# Redesigning a nanobody against a bacterial DUF4279 protein

The target is a bacterial DUF4279 domain-containing protein: MSKWSRRRPPHGQRSNRSAQRPATRRLVAVLRVALQRWPHIMSAQSCGSAASLRFCGDDLDPDELTRLLGCQTTKSERKGEEIVDKGTGNKRTARSGGWRLSAERREPGDFDAQISEIFDRLTDDLNIWQDLTSRFRADVFCGLFMEEGNEGISLSNETLQKLAERGLTIAFDIYDGSDA

The starting nanobody, numbered sequentially along its chain: QVQLQESGGGLVQAGGSLRLSCAASGRTFSTLIMGWYRQAPGKEREFVATIFWLGSTRYADSVKGRFTISRDNAKNTVYLQMNSLKPEDTAVYYCAAFAWEDDPDSGFFRQFSYWGQGTQVTVSS

Modelled complex:
Amino acid sequence: MSKWSRRRPPHGQRSNRSAQRPATRRLVAVLRVALQRWPHIMSAQSCGSAASLRFCGDDLDPDELTRLLGCQTTKSERKGEEIVDKGTGNKRTARSGGWRLSAERREPGDFDAQISEIFDRLTDDLNIWQDLTSRFRADVFCGLFMEEGNEGISLSNETLQKLAERGLTIAFDIYDGSDA
Amino acid sequence: QVQLQESGGGLVQAGGSLRLSCAASGRTFSTLIMGWYRQAPGKEREFVATIFWLGSTRYADSVKGRFTISRDNAKNTVYLQMNSLKPEDTAVYYCAAFAWEDDPDSGFFRQFSYWGQGTQVTVSS
Repeated sequence: MSKWSRRRPPHGQRSNRSAQRPATRRLVAVLRVALQRWPHIMSAQSCGSAASLRFCGDDLDPDELTRLLGCQTTKSERKGEEIVDKGTGNKRTARSGGWRLSAERREPGDFDAQISEIFDRLTDDLNIWQDLTSRFRADVFCGLFMEEGNEGISLSNETLQKLAERGLTIAFDIYDGSDA
Repeated sequence: QVQLQESGGGLVQAGGSLRLSCAASGRTFSTLIMGWYRQAPGKEREFVATIFWLGSTRYADSVKGRFTISRDNAKNTVYLQMNSLKPEDTAVYYCAAFAWEDDPDSGFFRQFSYWGQGTQVTVSS
């Protein structure tokens, strides 16, 4: 099991003062009101998705990954680098190296299209993929933003095969309108 | 960081119309889910409308057909067109923005909510 999918940080501390509501509201509180927490999306038409390929490791050199994978990163960092948190403006020191490539957001959600978009920009050389995924933690991280109704989303056999042959796991963070 | 400033509130007669605007300052507007909420005196804040990145919208049942949310990403602005206003629509209207960003330390998204100061809408009978 990939550690990238192990949990959501429930401490999801909210740090932004103008924002306020910390994400510490748990899905546990959803039962009667948490269903209504954030925007109360009640329709399938509002379902959206995000997907990002992620590599992480203490010895990760983003320039190496860019060269080997054949595409510029959306966001990267080296271990020890000072990073300004976009959400809060606060500074932190990166605890590990990282290299990320994000697909465009989709409405309605479509992980197959997003994962295809990502892989179409990258090398098909599975030897490179095997090298990188043996050296670094790697996954495709997916956010699903759905109405409270049951919409479901699927992954095709082709997408699953591409993930598996590259040594990638897939991780999900699913939002059903529980913050309000 | 995102700052939100509402405008366009005021006093209007029942049956009238009003258009609220919310200007966002920040470079990630196109990646925000935007919304309007309202709070009447003595009541809890309630959902009015949201609009997703590419324009998908959702409305509270109480405003469907009367209110329209829209966004202009080039101007970093979200709007709420309110038609056929009723005294029950009287409230402070808040603009909201919701963002999710990767957290490399946890492996999950971290959610941020941003809120404006509010603009008063009063609908007289």

All structures and binding outcomes here are computed predictions, with no experimental measurement behind them.

## 1. S56->L

In the nanobody's CDR2, S56 hydrogen-bonds to target E107 through both backbone and side chain. With leucine there, computed binding goes down, so the starting design remains our template. The variant finds no reliable pose, plausibly because leucine has no hydroxyl to offer the carboxylate.

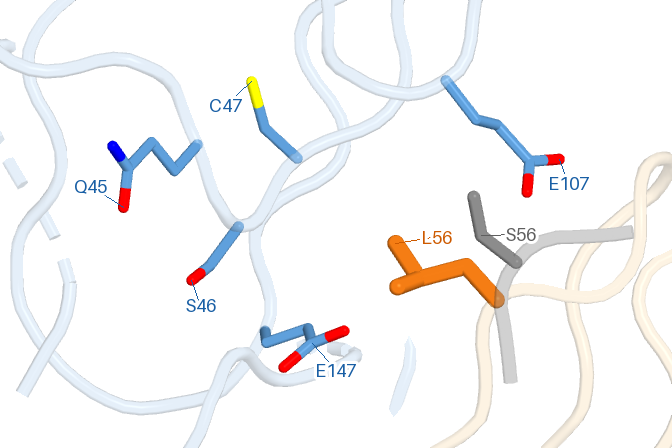
S56->L near target S46, E107 and E147, with the old side chain gray, the new one orange and target residues blue. In every panel, a dashed line is a polar contact in that particular model; the text counts only contacts that most of the models share.

## 2. F108->L, R110->I and F112->R

In CDR3, F108 grazes target R54, F141 and D173, R110 forms a salt bridge with target D85, and F112 rests on target G87. The triple swap ranks worse. Its placement is uncertain, and losing either ring or the charge pair could be responsible.

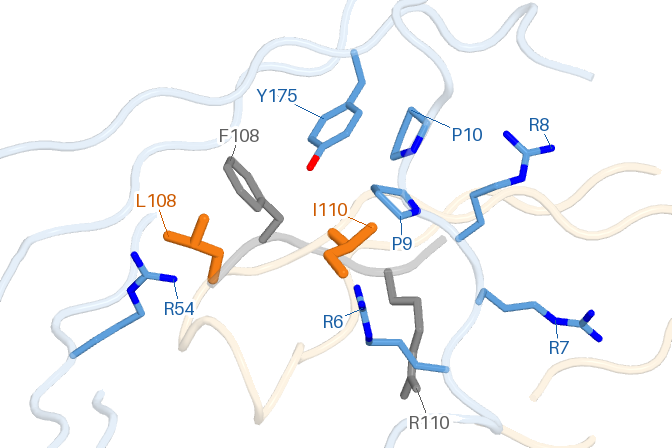
F108->L and R110->I, with target residues including R54 and Y175.

## 3. P104->D

P104 in CDR3 brushes target E77, R92 and R100. Aspartate leaves predicted binding about the same. In a shifted pose it forms salt bridges with target K75, R92 and R100, but repulsion from nearby E77 and the cost of shedding water may cancel the gain.

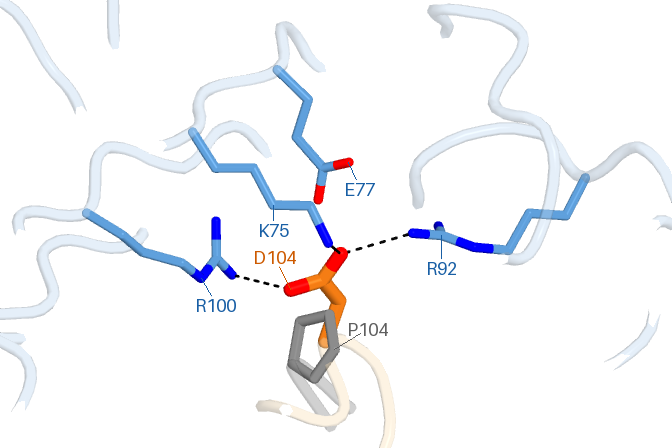
P104->D among target K75, E77, R92 and R100.

## 4. L54->K, F98->M and P104->Q

L54 in CDR2 lies against target E107 and gives it a backbone hydrogen bond. In CDR3, F98 has no steady partner and P104 only skims the target. Predicted binding is weaker after these swaps. Although lysine might seem to suit a glutamate, no dependable pose emerges to show which change hurts.

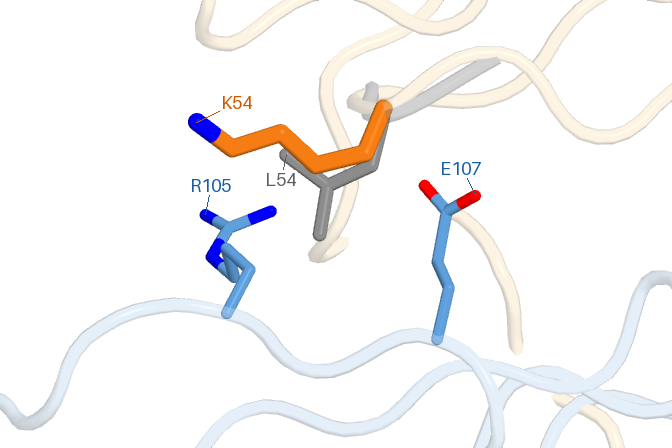
L54->K laid onto the template's pose, beside target R105 and E107.

## 5. F108->Y

This swap adds a hydroxyl to the CDR3 ring that lightly meets target R54, F141 and D173. The ranking hardly moves. The pose shifts and tyrosine grazes only R54, so the hydroxyl seems tolerated without finding useful work.

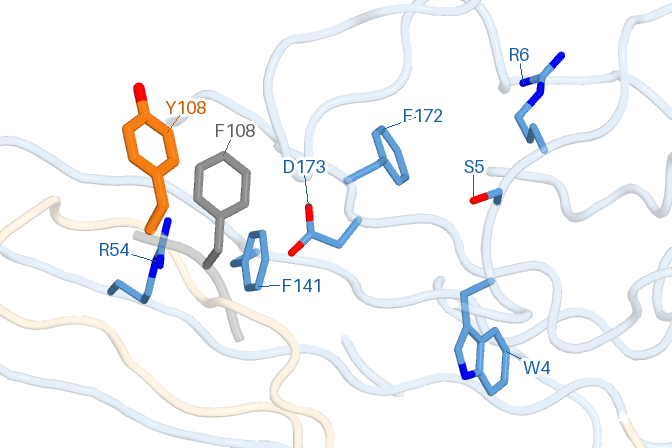
F108->Y with target residues including R54, F141 and D173.

## 6. P104->D, F108->Y and S113->D

The swaps at the lightly engaged P104 and F108 join one at S113, a CDR3 residue without steady target contact. Computed binding is essentially unchanged. D104 again makes its salt bridges beside the like-charged target E77, while D113 just reaches target R17. As the pose shifts, CDR2 gains contacts with target C47 and E107, but nanobody Q1 stops packing against target T88, perhaps an even trade.

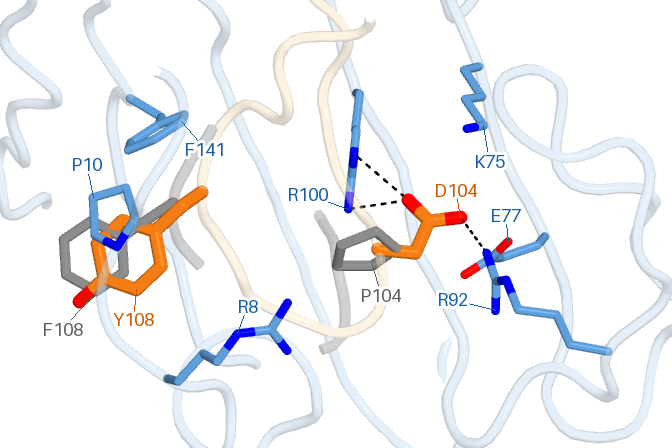
P104->D and F108->Y, with target K75, E77, R92, R100 and F141.

## 7. W100->L

W100 in CDR3 sits on target F145 and Y175. The leucine variant ranks about level with the template. It reaches the same rings from a shifted pose, suggesting that a smaller hydrophobic side chain suffices in this arrangement.

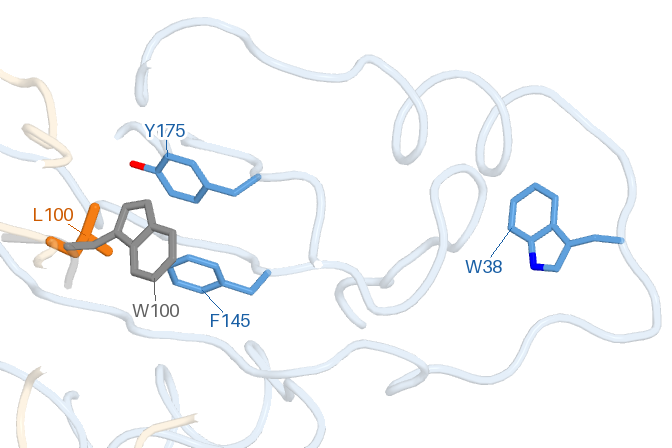
W100->L beside target F145 and Y175.

## 8. F112->K

Here F112, the CDR3 ring lying on target G87, changes alone. The swap is predicted to diminish binding. No convincing pose results, so this template may rely on a flat ring against that target loop.

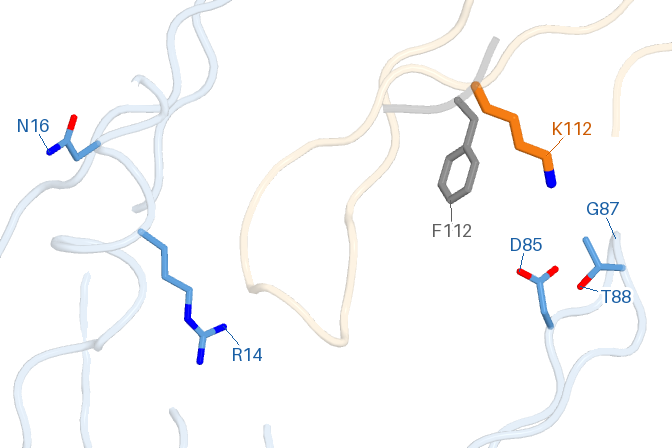
F112->K near target D85, G87 and T88.

## 9. R58->N

R58 in CDR2 leans on target E147 without forming a salt bridge. With asparagine, computed binding goes up, and this variant becomes the template.

N58 still touches E147, but the nanobody resettles: its F52 now reaches E147 too, and its F108 packs against target F141 and D173, while its D105 leaves target R95. The shorter side chain probably lets both loops seat more snugly.

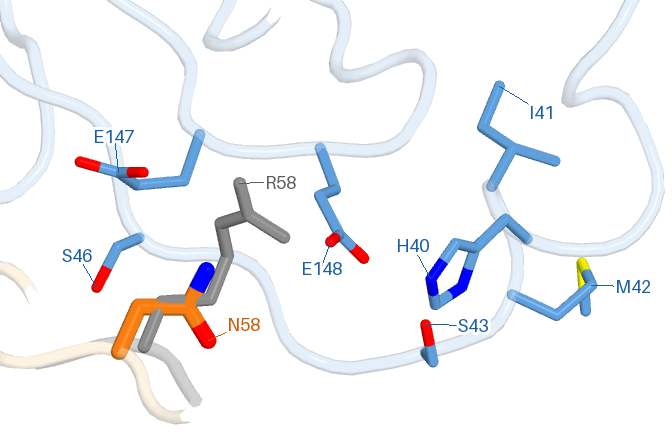
R58->N with target residues including S46, E147 and E148.

## 10. P104->D

In the new template, P104 rests against target R92. This time aspartate makes predicted binding weaker. It forms a salt bridge only with R92 and presses against the negative target E77. Nanobody D105 gains contacts in the shifted pose, but F52 loses target E147, F108 loses its packing on target D173, and F109 its backbone hydrogen bond there. Those costs apparently outweigh the new charge pairing.

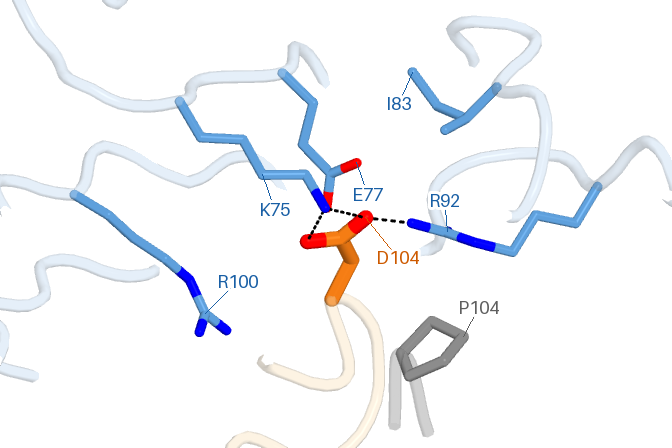
P104->D among target K75, E77, I83, R92 and R100.

## 11. F108->I

Nanobody F108 now lies against target F141 and D173. Swapping it for isoleucine sends computed binding sharply down. The complex has no trustworthy pose. Given the earlier tolerance of tyrosine, this position seems to want a flat aromatic ring, which a branched aliphatic side chain cannot imitate.

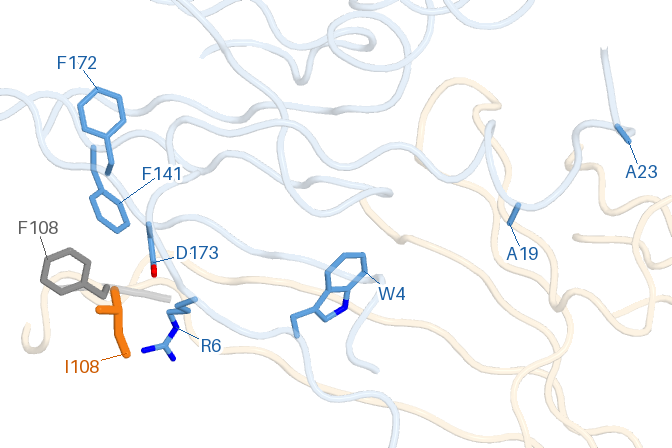
F108->I near target F141, F172 and D173.

## 12. W53->P

W53 in CDR2 spreads across target G48, S49, R105, E107 and F145, and its backbone hydrogen-bonds to E107. The proline variant ranks far worse. It cannot be placed reliably, probably because proline removes both the broad ring and the backbone NH while constraining the loop.

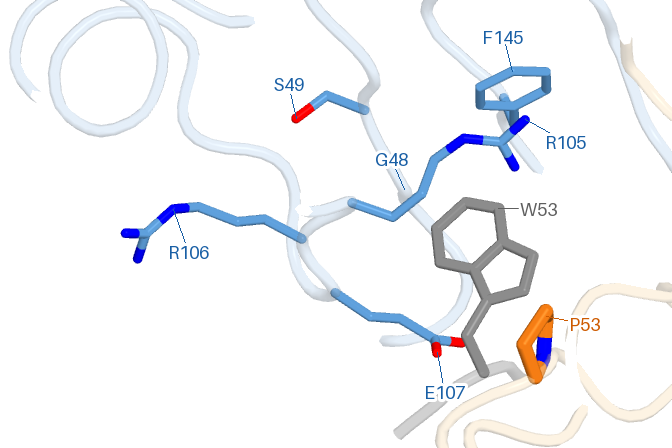
W53->P with target G48, S49, R105, E107 and F145.

## 13. P104->D, Q111->F and F112->K

In CDR3, P104 contacts target R92, Q111 touches target D179, and F112 covers target G87 and T88. Together the swaps are predicted to boost binding greatly, and the variant becomes the template.

The nanobody adopts a different pose. Its F111 lies on target F145 and Y175, D104 stays against R92, and K112 has no steady partner. Covering that aromatic patch with a new ring is an attractive explanation, especially as the other swaps have each hurt alone. But Q111->F is not tested separately, and releasing the target's G87 loop may help permit the new pose, so the credit belongs to the combination.

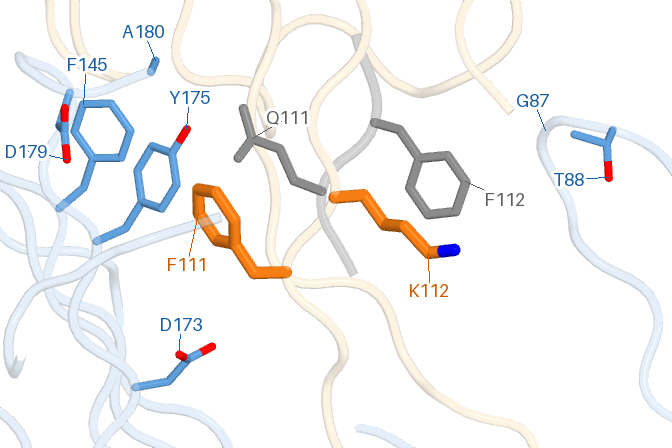
Q111->F and F112->K, with target G87, T88, F145, Y175 and D179.

## 14. G55->T, S106->N and G107->Y

G55 in CDR2 and G107 in CDR3 make backbone hydrogen bonds to target E107 and R54 respectively, while nanobody S106 skims target C56 and R137. Predicted binding holds roughly steady, and the template stays. Both bonds survive, Y107 adds packing against target G98, and N106 has no lasting contact. The glycine positions seem to contribute mainly through their backbones.

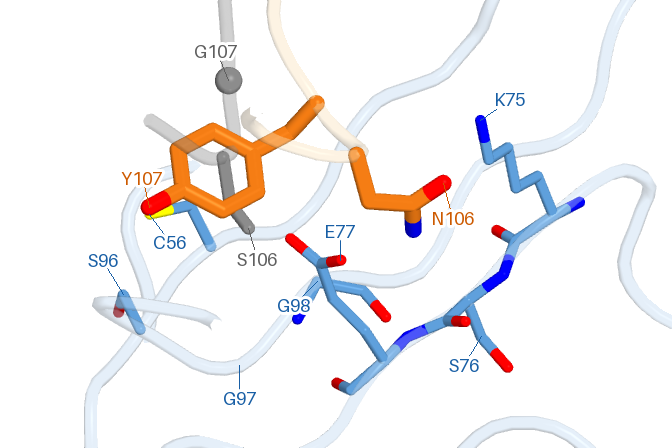
G107->Y and S106->N near target C56, K75, E77 and G98.

## 15. I33->N, Y59->F and D103->N

I33 in CDR1 sits against target F145, Y59 in CDR2 brushes target Q45, and D103 in CDR3 has no steady partner. Predicted binding is far weaker for this variant. There is no reliable pose to inspect. Putting a polar amide against F145 is the likeliest cause, though the other swaps cannot be excluded.

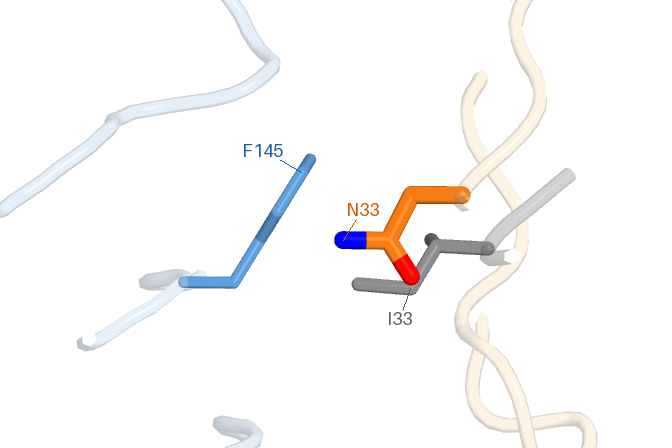
I33->N beside target F145.

## 16. L54->H, Y59->S and F111->V

Nanobody L54 holds target E107, Y59 grazes target Q45, and F111 covers target F145 and Y175. Computed binding drops steeply with these swaps.

H54 preserves the E107 contacts, and S59 makes no steady contact. V111 keeps Y175 and gains a backbone hydrogen bond to target D173, but no longer reaches F145. The pose shifts, breaking contacts from nanobody Y37, F47 and T50 to target G177, S178 and E147 respectively. Losing the ring probably matters most, although this variant does not isolate it.

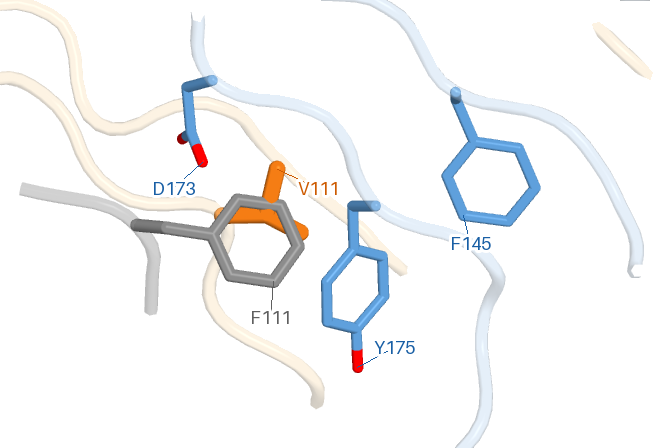
F111->V with target F145, D173 and Y175.

## What this target wants

The best design is variant 13, which carries R58->N, P104->D, Q111->F and F112->K. It ranks far better than the start and has a confidently predicted interface.

Its sequence is: QVQLQESGGGLVQAGGSLRLSCAASGRTFSTLIMGWYRQAPGKEREFVATIFWLGSTNYADSVKGRFTISRDNAKNTVYLQMNSLKPEDTAVYYCAAFAWEDDDDSGFFRFKSYWGQGTQVTVSS

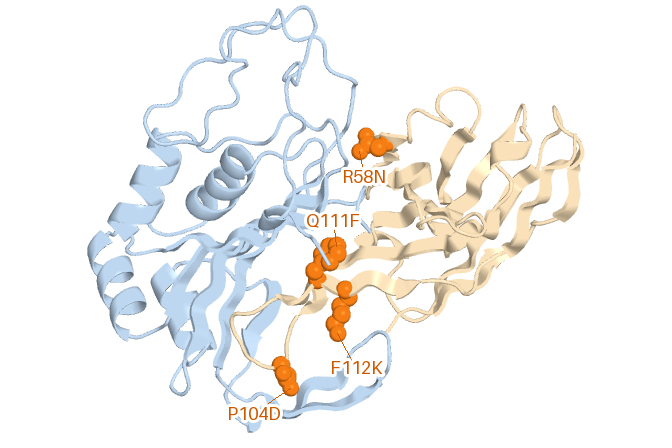
The final complex, with the target pale blue, the nanobody pale orange and side chains that differ from the start as orange spheres.

The predictions favor hydrophobic cover over the target's exposed strands at F141, F145 and Y175, supplied by nanobody I33, F52, F98, W100, F109 and F111. Framework Y37, F47 and W115 extend the interface onto the target's C-terminal tail.

They also favor a CDR2 that cradles target E107 with backbone hydrogen bonds from positions 53 to 56, with a broad ring at 53 and a small hydroxyl-bearing side chain at 56. At 58 they prefer a compact amide, which in the final pose hydrogen-bonds to target S46 and E147. In CDR3, acidic D102 pairs with target K75 and R100, and the G107 backbone holds target R54.

The predictions argue against proline at nanobody position 53, leucine at 56 and, at least in the earlier pose, an aliphatic residue at 108. Less directly, they discourage a polar residue at 33 or a small one at 111. Aspartate at 104 and lysine at 112 appear in an improved design only together with F111, so neither should be assumed to help alone.